# Side-chain requirements of an antibody Fv against an HTH HARE-type domain

The starting design was an antibody Fv modelled against a largely helical surface of an HTH HARE-type domain-containing protein from Eubacteriales. All structures and effects on binding described here were computed, not measured.

Target sequence: MKYTKEEMDVIADKIVEMLNEKEEMRIGKIAKVLIHSGLVQSSYEADKVLKYRKDLFISPKMGIWRLVESE

Starting design: VH: EVQLVQSGAEVKKPGASVKVSCKASGYTFTDYIYHWVRQAPGQGLEWIGGIEPEFGTTKYRQKFQGRVTMTADTSTSTVYMELSSLRSEDTAVYYCARHPLDDDDDSLSFALDVWGQGTLVTVSS VL: DVQVTQSPSSLSASVGDRVTITCRSSQSLTFDDGHTGLSWYLHKPGKAPQLLIYEASKRASGVPDRFSGSGSGTDFTLTISSLQPEDFATYYCMQEGLGEDTFGQGTKVEIK

Predicted complex (target, then binder):
């Protein structure tokens, strides 16, 4: 595992910020924004964070991510 | 046509600030990340930082951290770079350039494919 | 901090010569999803830089076939197969994807 839990939580918080502004996003766009910010180095690393926080993120289609809807 | 048009040349005194604009046209502004690059006389190209305009996400080269602020205005398709506490060594031509953000199912690409014309900033007493 | 180093710093060549410029990164620029964070630019005084090569080896639109890029990992090469008068310029590699982006120091190609 390349990142600590604290680092993965920082990455997850950034993804939450993006998905609050856009209802759905492609993994490629998520990854590019994260790479630009220096938080990850690849789309595989972004994917690992999304799957790490299944309490926050859901994939309705392959390569598409959104926030888990809450009640 | 795709283009980036920058604001005009500036002459500043040491200690002042400068704000350079870069207006995009001919394409979807939020599909790109915008970078600022400068060249001082007799020197090579130096990356300053970049901004993703939809979310306002910025990354600055560490030597500029604390002196540079990049902003974007999606309603005017314009990015800005403000550099404060100017020194004579900040005399340079400043360029904006774009980097593709969205890359449907293809490999990620990293390239500054379109550049602004450059803005000369001169810092002298 | 990631460093990219170009070699040579300058060279003199004649029209028609084959020119090779290298760029070396202190860390690998080939990532586990298959992308390569290295590009090459041409820069002439008084003009904006021009993209030549992206993803180490892909030629940008409108760039002549005499320009080619190769390499992976830490070692990259720009080749001009037959130098033309308009190719006398300074060439830069640039890395992206390791946090800060950085340019190499540049390679000035001059007419002999």
């Amino acid at each position: 595992m390349k990142y600590t839990k604290e680092e993965m939580d920082v990455i997850a918080d950034k993804i939450v910020e993006m998905l609050n502004e856009k209802e759905e996003m492609r993994i490629g766009k998520i990854a590019k924004v994260l790479i630009h910010s220096g938080l990850v180095q690849s789309s595989y690393e972004a994917d690992k964070v999304l799957k790490y926080r299944k309490d926050l993120f859901i994939s309705p289609k392959m390569g598409i991510w959104r926030l888990v809807e809450s009640e | 046509e795709v283009q980036l048009v920058q604001s005009g040349a500036e002459v500043k005194k040491p200690g002042a600030s400068v704000k350079v604009s870069c207006k995009a046209s001919g394409y979807t502004f939020t599909d790109y990340i915008y970078h600022w690059v400068r060249q001082a006389p007799g020197q090579g190209l130096e990356w300053i930082g970049g901004i993703e305009p939809e979310f306002g996400t910025t990354k600055y080269r560490q030597k500029f951290q604390g002196r540079v602020t990049m902003t974007a205005d999606t309603s005017t398709s314009t990015v800005y770079m403000e550099l404060s506490s100017l020194r004579s060594e900040d005399t340079a031509v400043y360029y904006c350039a774009r980097h593709p953000l969205d890359d449907d199912d293809d490999s990620l690409s990293f390239a500054l494919d379109v550049w602004g014309q450059g803005t000369l900033v001169t810092v002298s007493s | 901090d990631v460093q990219v180093t170009q070699s040579p710093s300058s060279l003199s060549a004649s029209v028609g010569d084959r020119v090779t410029i290298t760029c070396r990164s202190s860390q690998s620029l080939t990532f586990d999803d298959g992308h390569t964070g290295l590009s090459w630019y041409l820069h002439k005084p008084g003009k904006a830089p021009q993209l030549l090569i992206y993803e180490a080896s892909k030629r940008a639109s409108g760039v002549p076939d005499r320009f080619s890029g190769s390499g992976s990992g830490t070692d990259f090469t720009l080749t001009i197969s037959s130098l033309q008068p308009e190719d006398f310029a300074t060439y830069y590699c640039m890395q992206e994807g390791l946090g800060e982006d950085t340019f190499g120091q540049g390679t000035k190609v001059e007419i002999k």

Residues are numbered sequentially along each chain, and those of the binder are marked VH or VL.

At one end of the site, in CDR-H2, VH Phe55 lay against target Met18, Glu21, Lys22 and Met25, while VH Glu54 formed salt bridges with target Lys22 and Lys29. In the middle, CDR-H3 covered target Lys29, Lys32, Val33 and Ile35, and VH Ile33 of CDR-H1 rested on target His36. At the other end, CDR-L1 met the polar stretch from target Gln41 to Glu45.

## CDR-H3 and the central helix

The first variant changed VH proline 100 to serine and VH phenylalanine 110 to leucine, and it ranked far lower than the starting design. The proline had made a backbone hydrogen bond to target Lys32, and the phenylalanine had covered target Ile35. No reliable pose emerged, so a loosening of CDR-H3 was only a possible explanation.

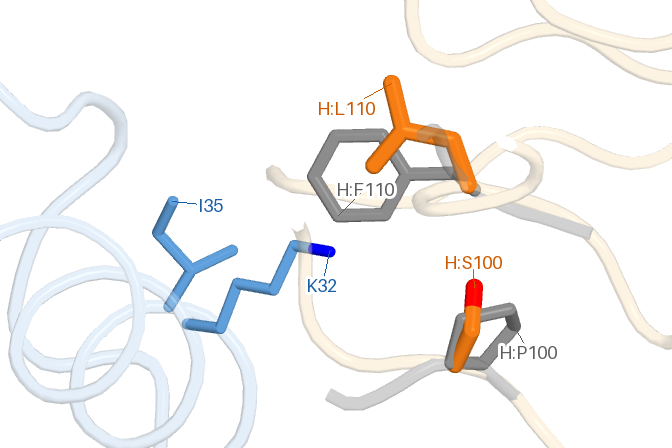
VH proline 100 to serine and phenylalanine 110 to leucine are laid onto the earlier pose near target Lys32 and Ile35, with old side chains gray, new ones orange and target residues blue. These views use one predicted model apiece and draw its polar contacts as dashes; only those that persist from model to model count as bonds in the text.

Changing VH histidine 99 to aspartate, again with VH phenylalanine 110 to leucine, gave a variant that outperformed the starting design in silico. The histidine had lacked a stable partner, whereas the aspartate formed a salt bridge with target Lys32. The leucine gave up target Ile35 and only grazed Lys32. Charge pairing was the likelier source of the gain, and the tolerance of leucine here cast suspicion on the earlier proline swap. With both swaps kept, this design became the template, the running best on which variants were built.

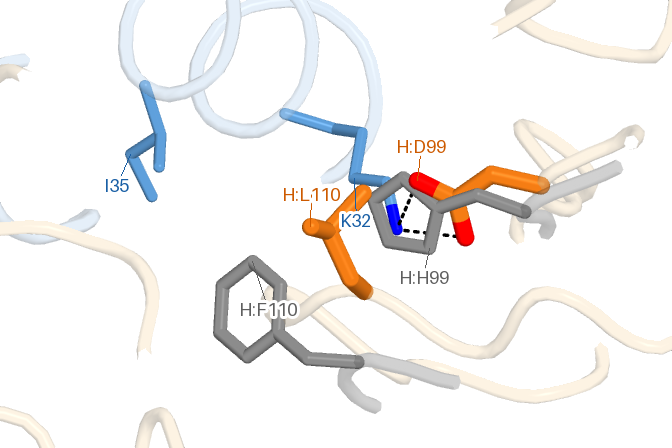
VH histidine 99 to aspartate and phenylalanine 110 to leucine are shown with target Lys32 and Ile35.

## CDR-H1 and the CDR-L1 edge

A variant combining VH isoleucine 33 to histidine with VL aspartate 33 to histidine scored far below the template. The isoleucine had lain against target Lys32 and His36. The aspartate had touched target Ser42 and Tyr44 and hydrogen-bonded to the backbone and side chain of Ser43. A compact carboxylate is well suited to such donors, but the variant could not be placed with confidence, so the fate of these contacts was unknown.

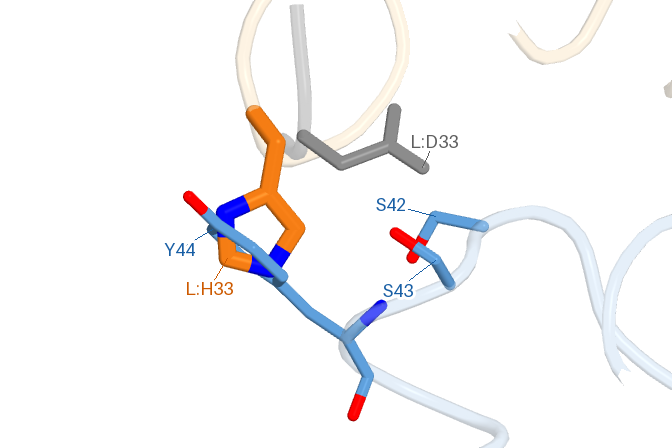
VL aspartate 33 to histidine is superimposed on the earlier pose beside target Ser42, Ser43 and Tyr44.

Within CDR-L1, swapping VL aspartate 32 to tryptophan and VL histidine 35 to leucine lowered the ranking sharply. Both original residues had contacted target Ser42, the aspartate through a hydrogen bond. Although the aspartate had sat near the like charge of target Glu45, the hydrophobic pair yielded no dependable pose, perhaps because it matched this polar edge poorly.

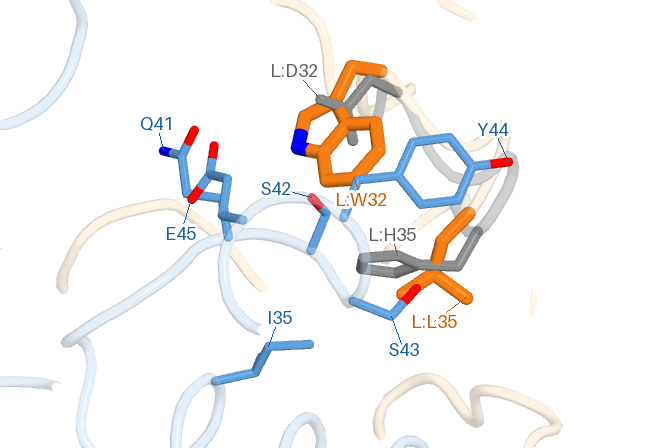
VL aspartate 32 to tryptophan and histidine 35 to leucine are laid onto the earlier pose near target Ile35 and Gln41 through Glu45.

## CDR-H2 and the target lysines

With VH phenylalanine 55 to tryptophan and VH leucine 101 to glycine, the design underperformed the template in silico. The tryptophan kept most of the old packing and hydrogen-bonded to target Glu21, but left Lys22. In CDR-H3, the glycine lost the leucine's contacts with target Lys29 and Lys32. The pose moved, and hydrogen bonds to target Lys14 and Lys32 disappeared, losses that new contacts with Lys29 apparently did not offset.

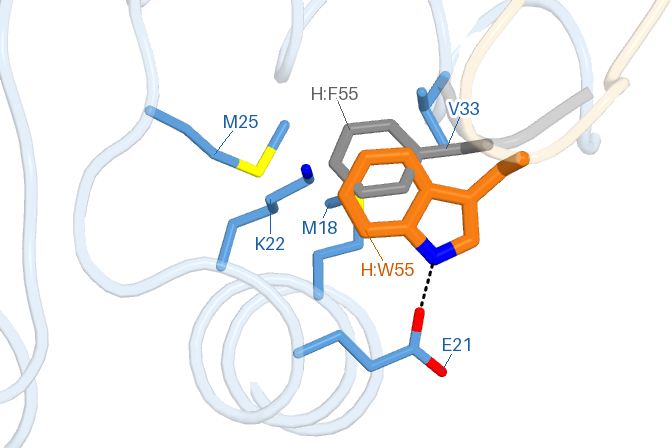
VH phenylalanine 55 to tryptophan is shown with target Met18, Glu21, Lys22, Met25 and Val33, the old binder laid onto the new pose.

The pairing of VH aspartate 99 to glutamine with VL aspartate 33 to phenylalanine ranked far lower than the template. Neutral glutamine could not keep the salt bridge to target Lys32, and a phenyl ring could not reproduce the hydrogen bonds to target Ser43. Either loss might explain why the variant had no well-defined pose.

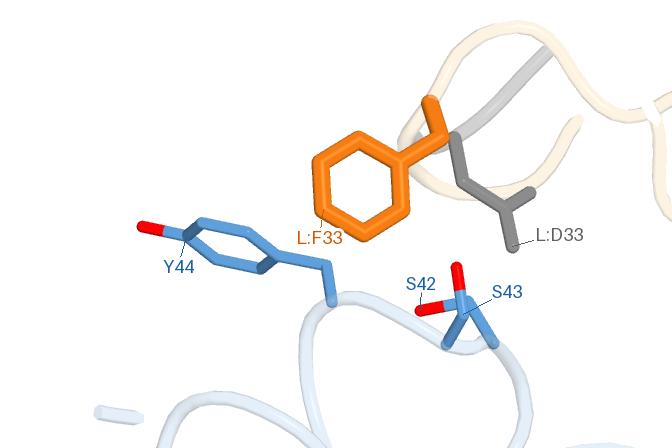
VL aspartate 33 to phenylalanine appears with target Ser42, Ser43 and Tyr44.

In CDR-H2, changing VH glutamate 52 to isoleucine and VH threonine 57 to leucine produced a variant that scored far above the template. The glutamate had only brushed target Val33 and His36, whereas the isoleucine packed against both. The leucine surrendered the threonine's hydrogen bond to target Lys14 and made only light contacts. Elsewhere, VH Asp102 gained a salt bridge with target Lys29. A branched hydrocarbon plausibly suited the surface around the valine better than a carboxylate, although neither swap was tested alone. Both were carried into the new template.

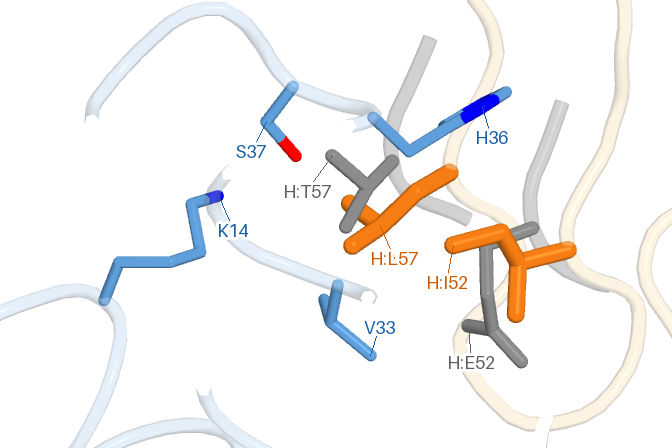
VH glutamate 52 to isoleucine and threonine 57 to leucine are shown with target Lys14, Val33, His36 and Ser37.

## The margins near target His36 and Gln41

Swapping VH glycine 50 to threonine and VL histidine 35 to tyrosine left the design far below the template. The threonine, like the glycine, scarcely reached target His36, and the tyrosine lost the histidine's contact with target Ser42. The binder shifted and the salt bridge from VH Asp102 to target Lys29 broke, suggesting that the added bulk was poorly accommodated.

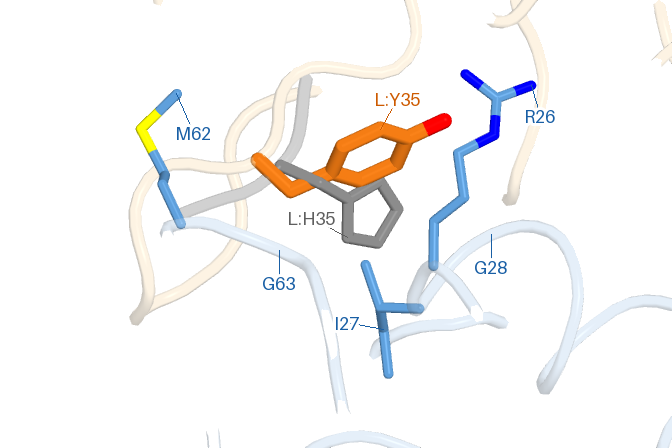
VL histidine 35 to tyrosine is shown with target Arg26, Ile27, Gly28, Met62 and Gly63, the old binder laid onto the new pose.

A variant with VH threonine 58 to histidine in CDR-H2 and VL glycine 97 to threonine in CDR-L3 ranked about level with the template. The histidine gained a glancing contact with target His36, while the new threonine lost the glycine's faint contacts with target Ile35 and Gln41. Neighbouring CDR-L3 residues picked up contacts without evident benefit, and neither swap was retained.

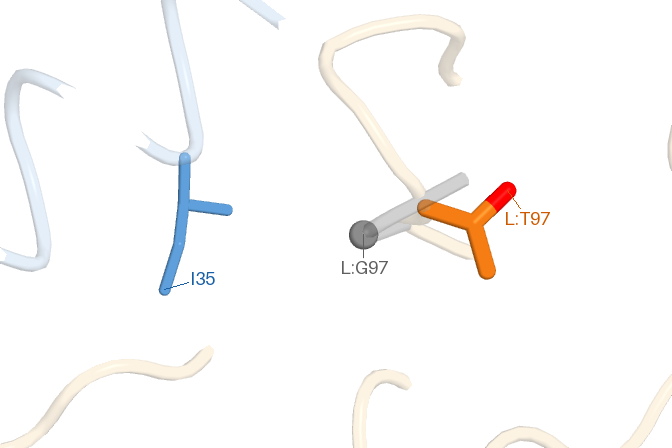
VL glycine 97 to threonine appears beside target Ile35.

## VH packing and the CDR-L1 contacts

Together, VH isoleucine 33 to phenylalanine and VL aspartate 33 to phenylalanine underperformed the template in silico by a wide margin. In an altered pose, the VH ring met target Lys29 and Lys32 but not His36. The VL ring lay against target Ile27 and Asp47, without the hydrogen bonds to Ser43. VH Phe55 also lost target Lys22, Met25 and Lys29, so the new packing seemed to come at the expense of established contacts.

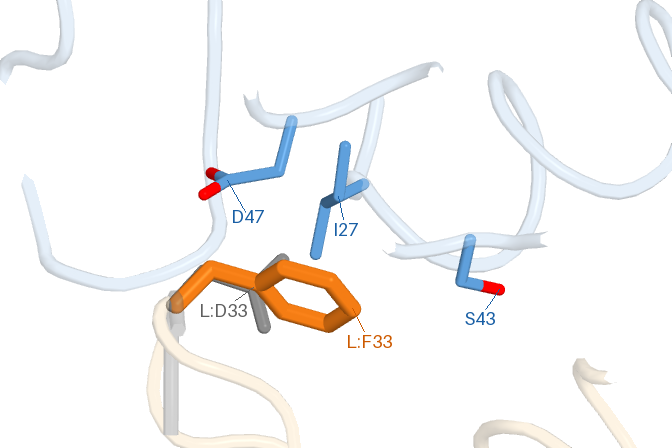
VL aspartate 33 to phenylalanine is shown with target Ile27, Ser43 and Asp47, the old binder laid onto the new pose.

The variant carrying VH leucine 108 to phenylalanine and VL aspartate 32 to methionine scored far below the template. The CDR-H3 leucine had fitted against target Gly28, Ala31, Lys32 and Ile35, whereas the ring merely skimmed Lys32 in a shifted pose. The methionine kept target Tyr44 and removed the charge near Glu45, but lost the hydrogen bond to Ser42. Poorer fit may have outweighed any relief of repulsion.

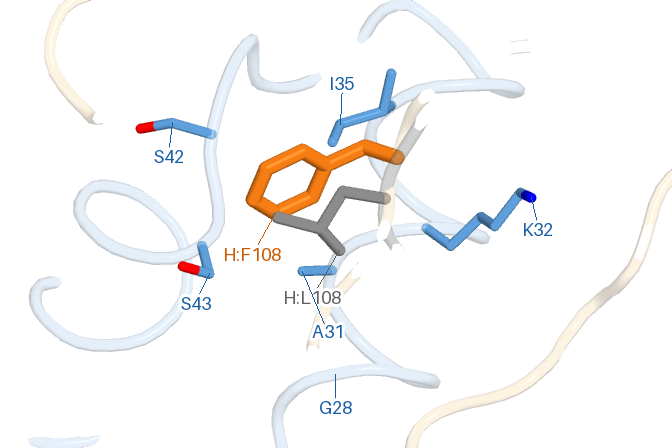
VH leucine 108 to phenylalanine appears with target Gly28, Ala31, Lys32, Ile35, Ser42 and Ser43.

Changing VH isoleucine 33 to proline and VL aspartate 32 to asparagine also gave a much lower ranking. Proline may have distorted CDR-H1 where it met target Lys32 and His36, while asparagine could in principle still have bonded to target Ser42. Without a trustworthy pose, the contacts could not settle the cause.

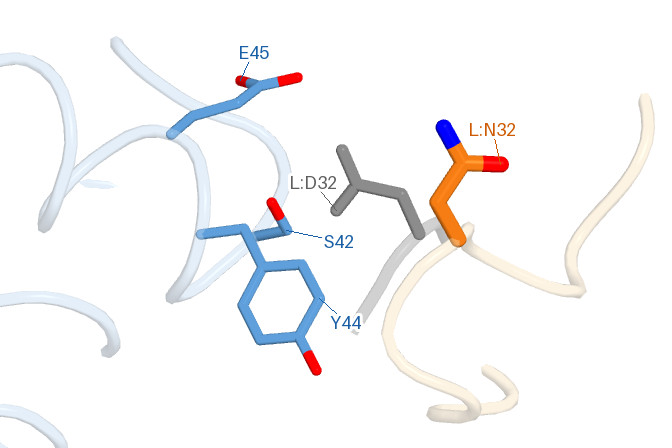
VL aspartate 32 to asparagine is laid onto the earlier pose near target Ser42, Tyr44 and Glu45.

When VH isoleucine 33 to phenylalanine was paired with VH leucine 108 to proline, the design fell far below the template. Both aliphatic residues had packed against target Lys32 and its neighbours. The placement of the variant was uncertain, but a larger ring and a constrained backbone could each have disturbed that fit.

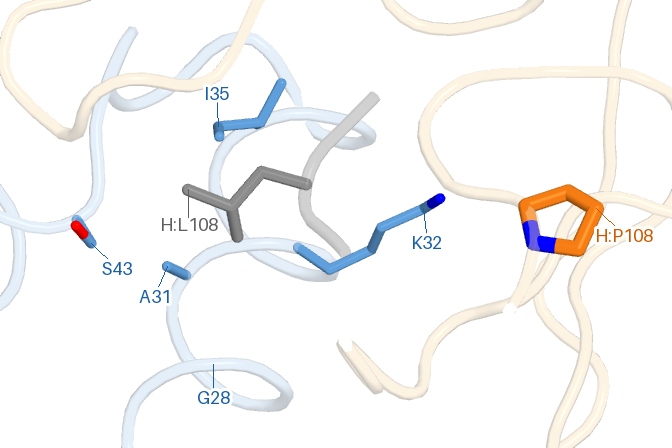
VH leucine 108 to proline is superimposed on the earlier pose with target Gly28, Ala31, Lys32, Ile35 and Ser43.

The swaps of VH isoleucine 52 to leucine and VL phenylalanine 31 to leucine heavily underperformed the template in silico. The isoleucine had contacted target Val33 and His36, and the phenylalanine target Gln41. Both positions stayed hydrophobic, yet no reliable pose was found, which suggested that shape mattered at one or both.

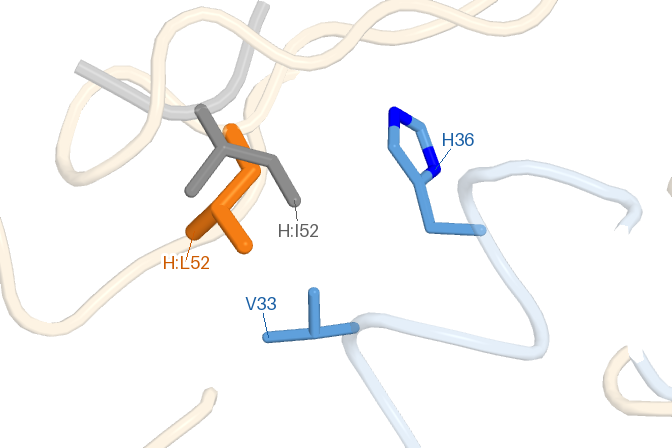
VH isoleucine 52 to leucine is shown with target Val33 and His36.

Combining VH leucine 101 to alanine with VL aspartate 33 to phenylalanine gave a design that ranked far lower than the template. Alanine shortened the side chain that had reached target Lys29 and Lys32, and phenylalanine again removed the carboxylate facing target Ser43. These losses were plausible causes, although the modelled complex was too uncertain to confirm them.

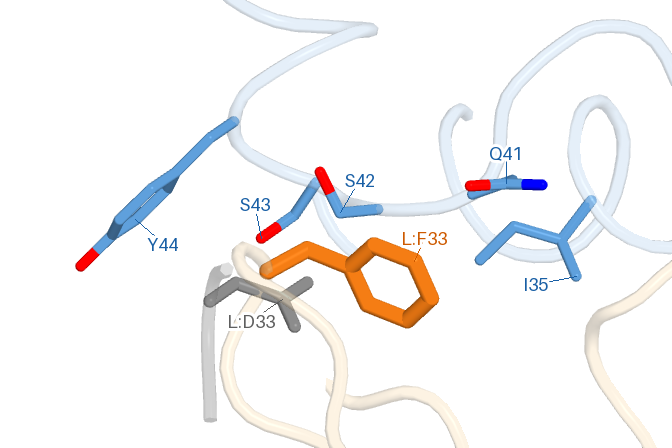
VL aspartate 33 to phenylalanine is laid onto the earlier pose near target Ile35 and Gln41 through Tyr44.

## The interface as a whole

The best design ranked far higher than the start and had a confidently predicted interface. Its swaps all lay in VH: glutamate 52 to isoleucine, threonine 57 to leucine, histidine 99 to aspartate and phenylalanine 110 to leucine.

Final design: VH: EVQLVQSGAEVKKPGASVKVSCKASGYTFTDYIYHWVRQAPGQGLEWIGGIIPEFGLTKYRQKFQGRVTMTADTSTSTVYMELSSLRSEDTAVYYCARDPLDDDDDSLSLALDVWGQGTLVTVSS VL: DVQVTQSPSSLSASVGDRVTITCRSSQSLTFDDGHTGLSWYLHKPGKAPQLLIYEASKRASGVPDRFSGSGSGTDFTLTISSLQPEDFATYYCMQEGLGEDTFGQGTKVEIK

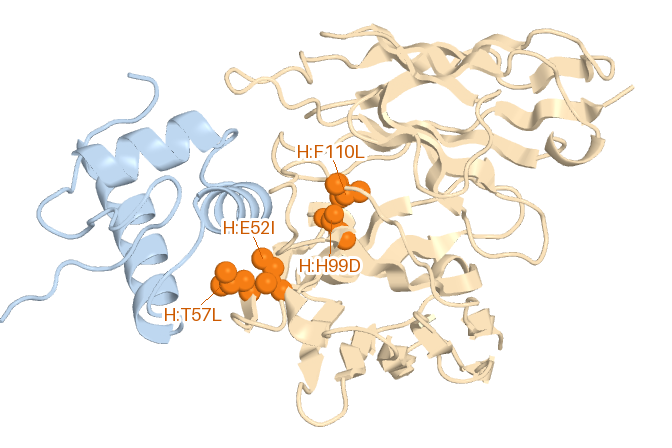
The final complex is shown with the target pale blue, the binder pale orange and side chains that differ from the start as orange spheres.

The predictions favored acidic side chains opposite the target's basic residues: VH Asp99 at Lys32, VH Glu54 at Lys22 and Lys29, VH Asp102 at Arg26 and Lys29, and VH Asp106 at Arg26. Alongside these they favored closely fitted hydrophobic residues, with VH Ile52 on target Val33 and His36, VH Phe55 on target Met18 and Met25, and VH Ile33, Leu101 and Leu108 around target Lys32. At the polar edge, they favored small hydrogen-bond acceptors, VL Asp32 and Asp33, facing target Ser42 and Ser43 and flanked by VL Phe31 and His35.

Because swaps came in pairs, the cautions for individual positions remain inferences. The predictions disfavored variants that replaced either CDR-L1 aspartate, put rings in place of VH Ile33 or Leu108, shortened VH Leu101, replaced VH Pro100, or added bulk at VH Gly50 and VL His35.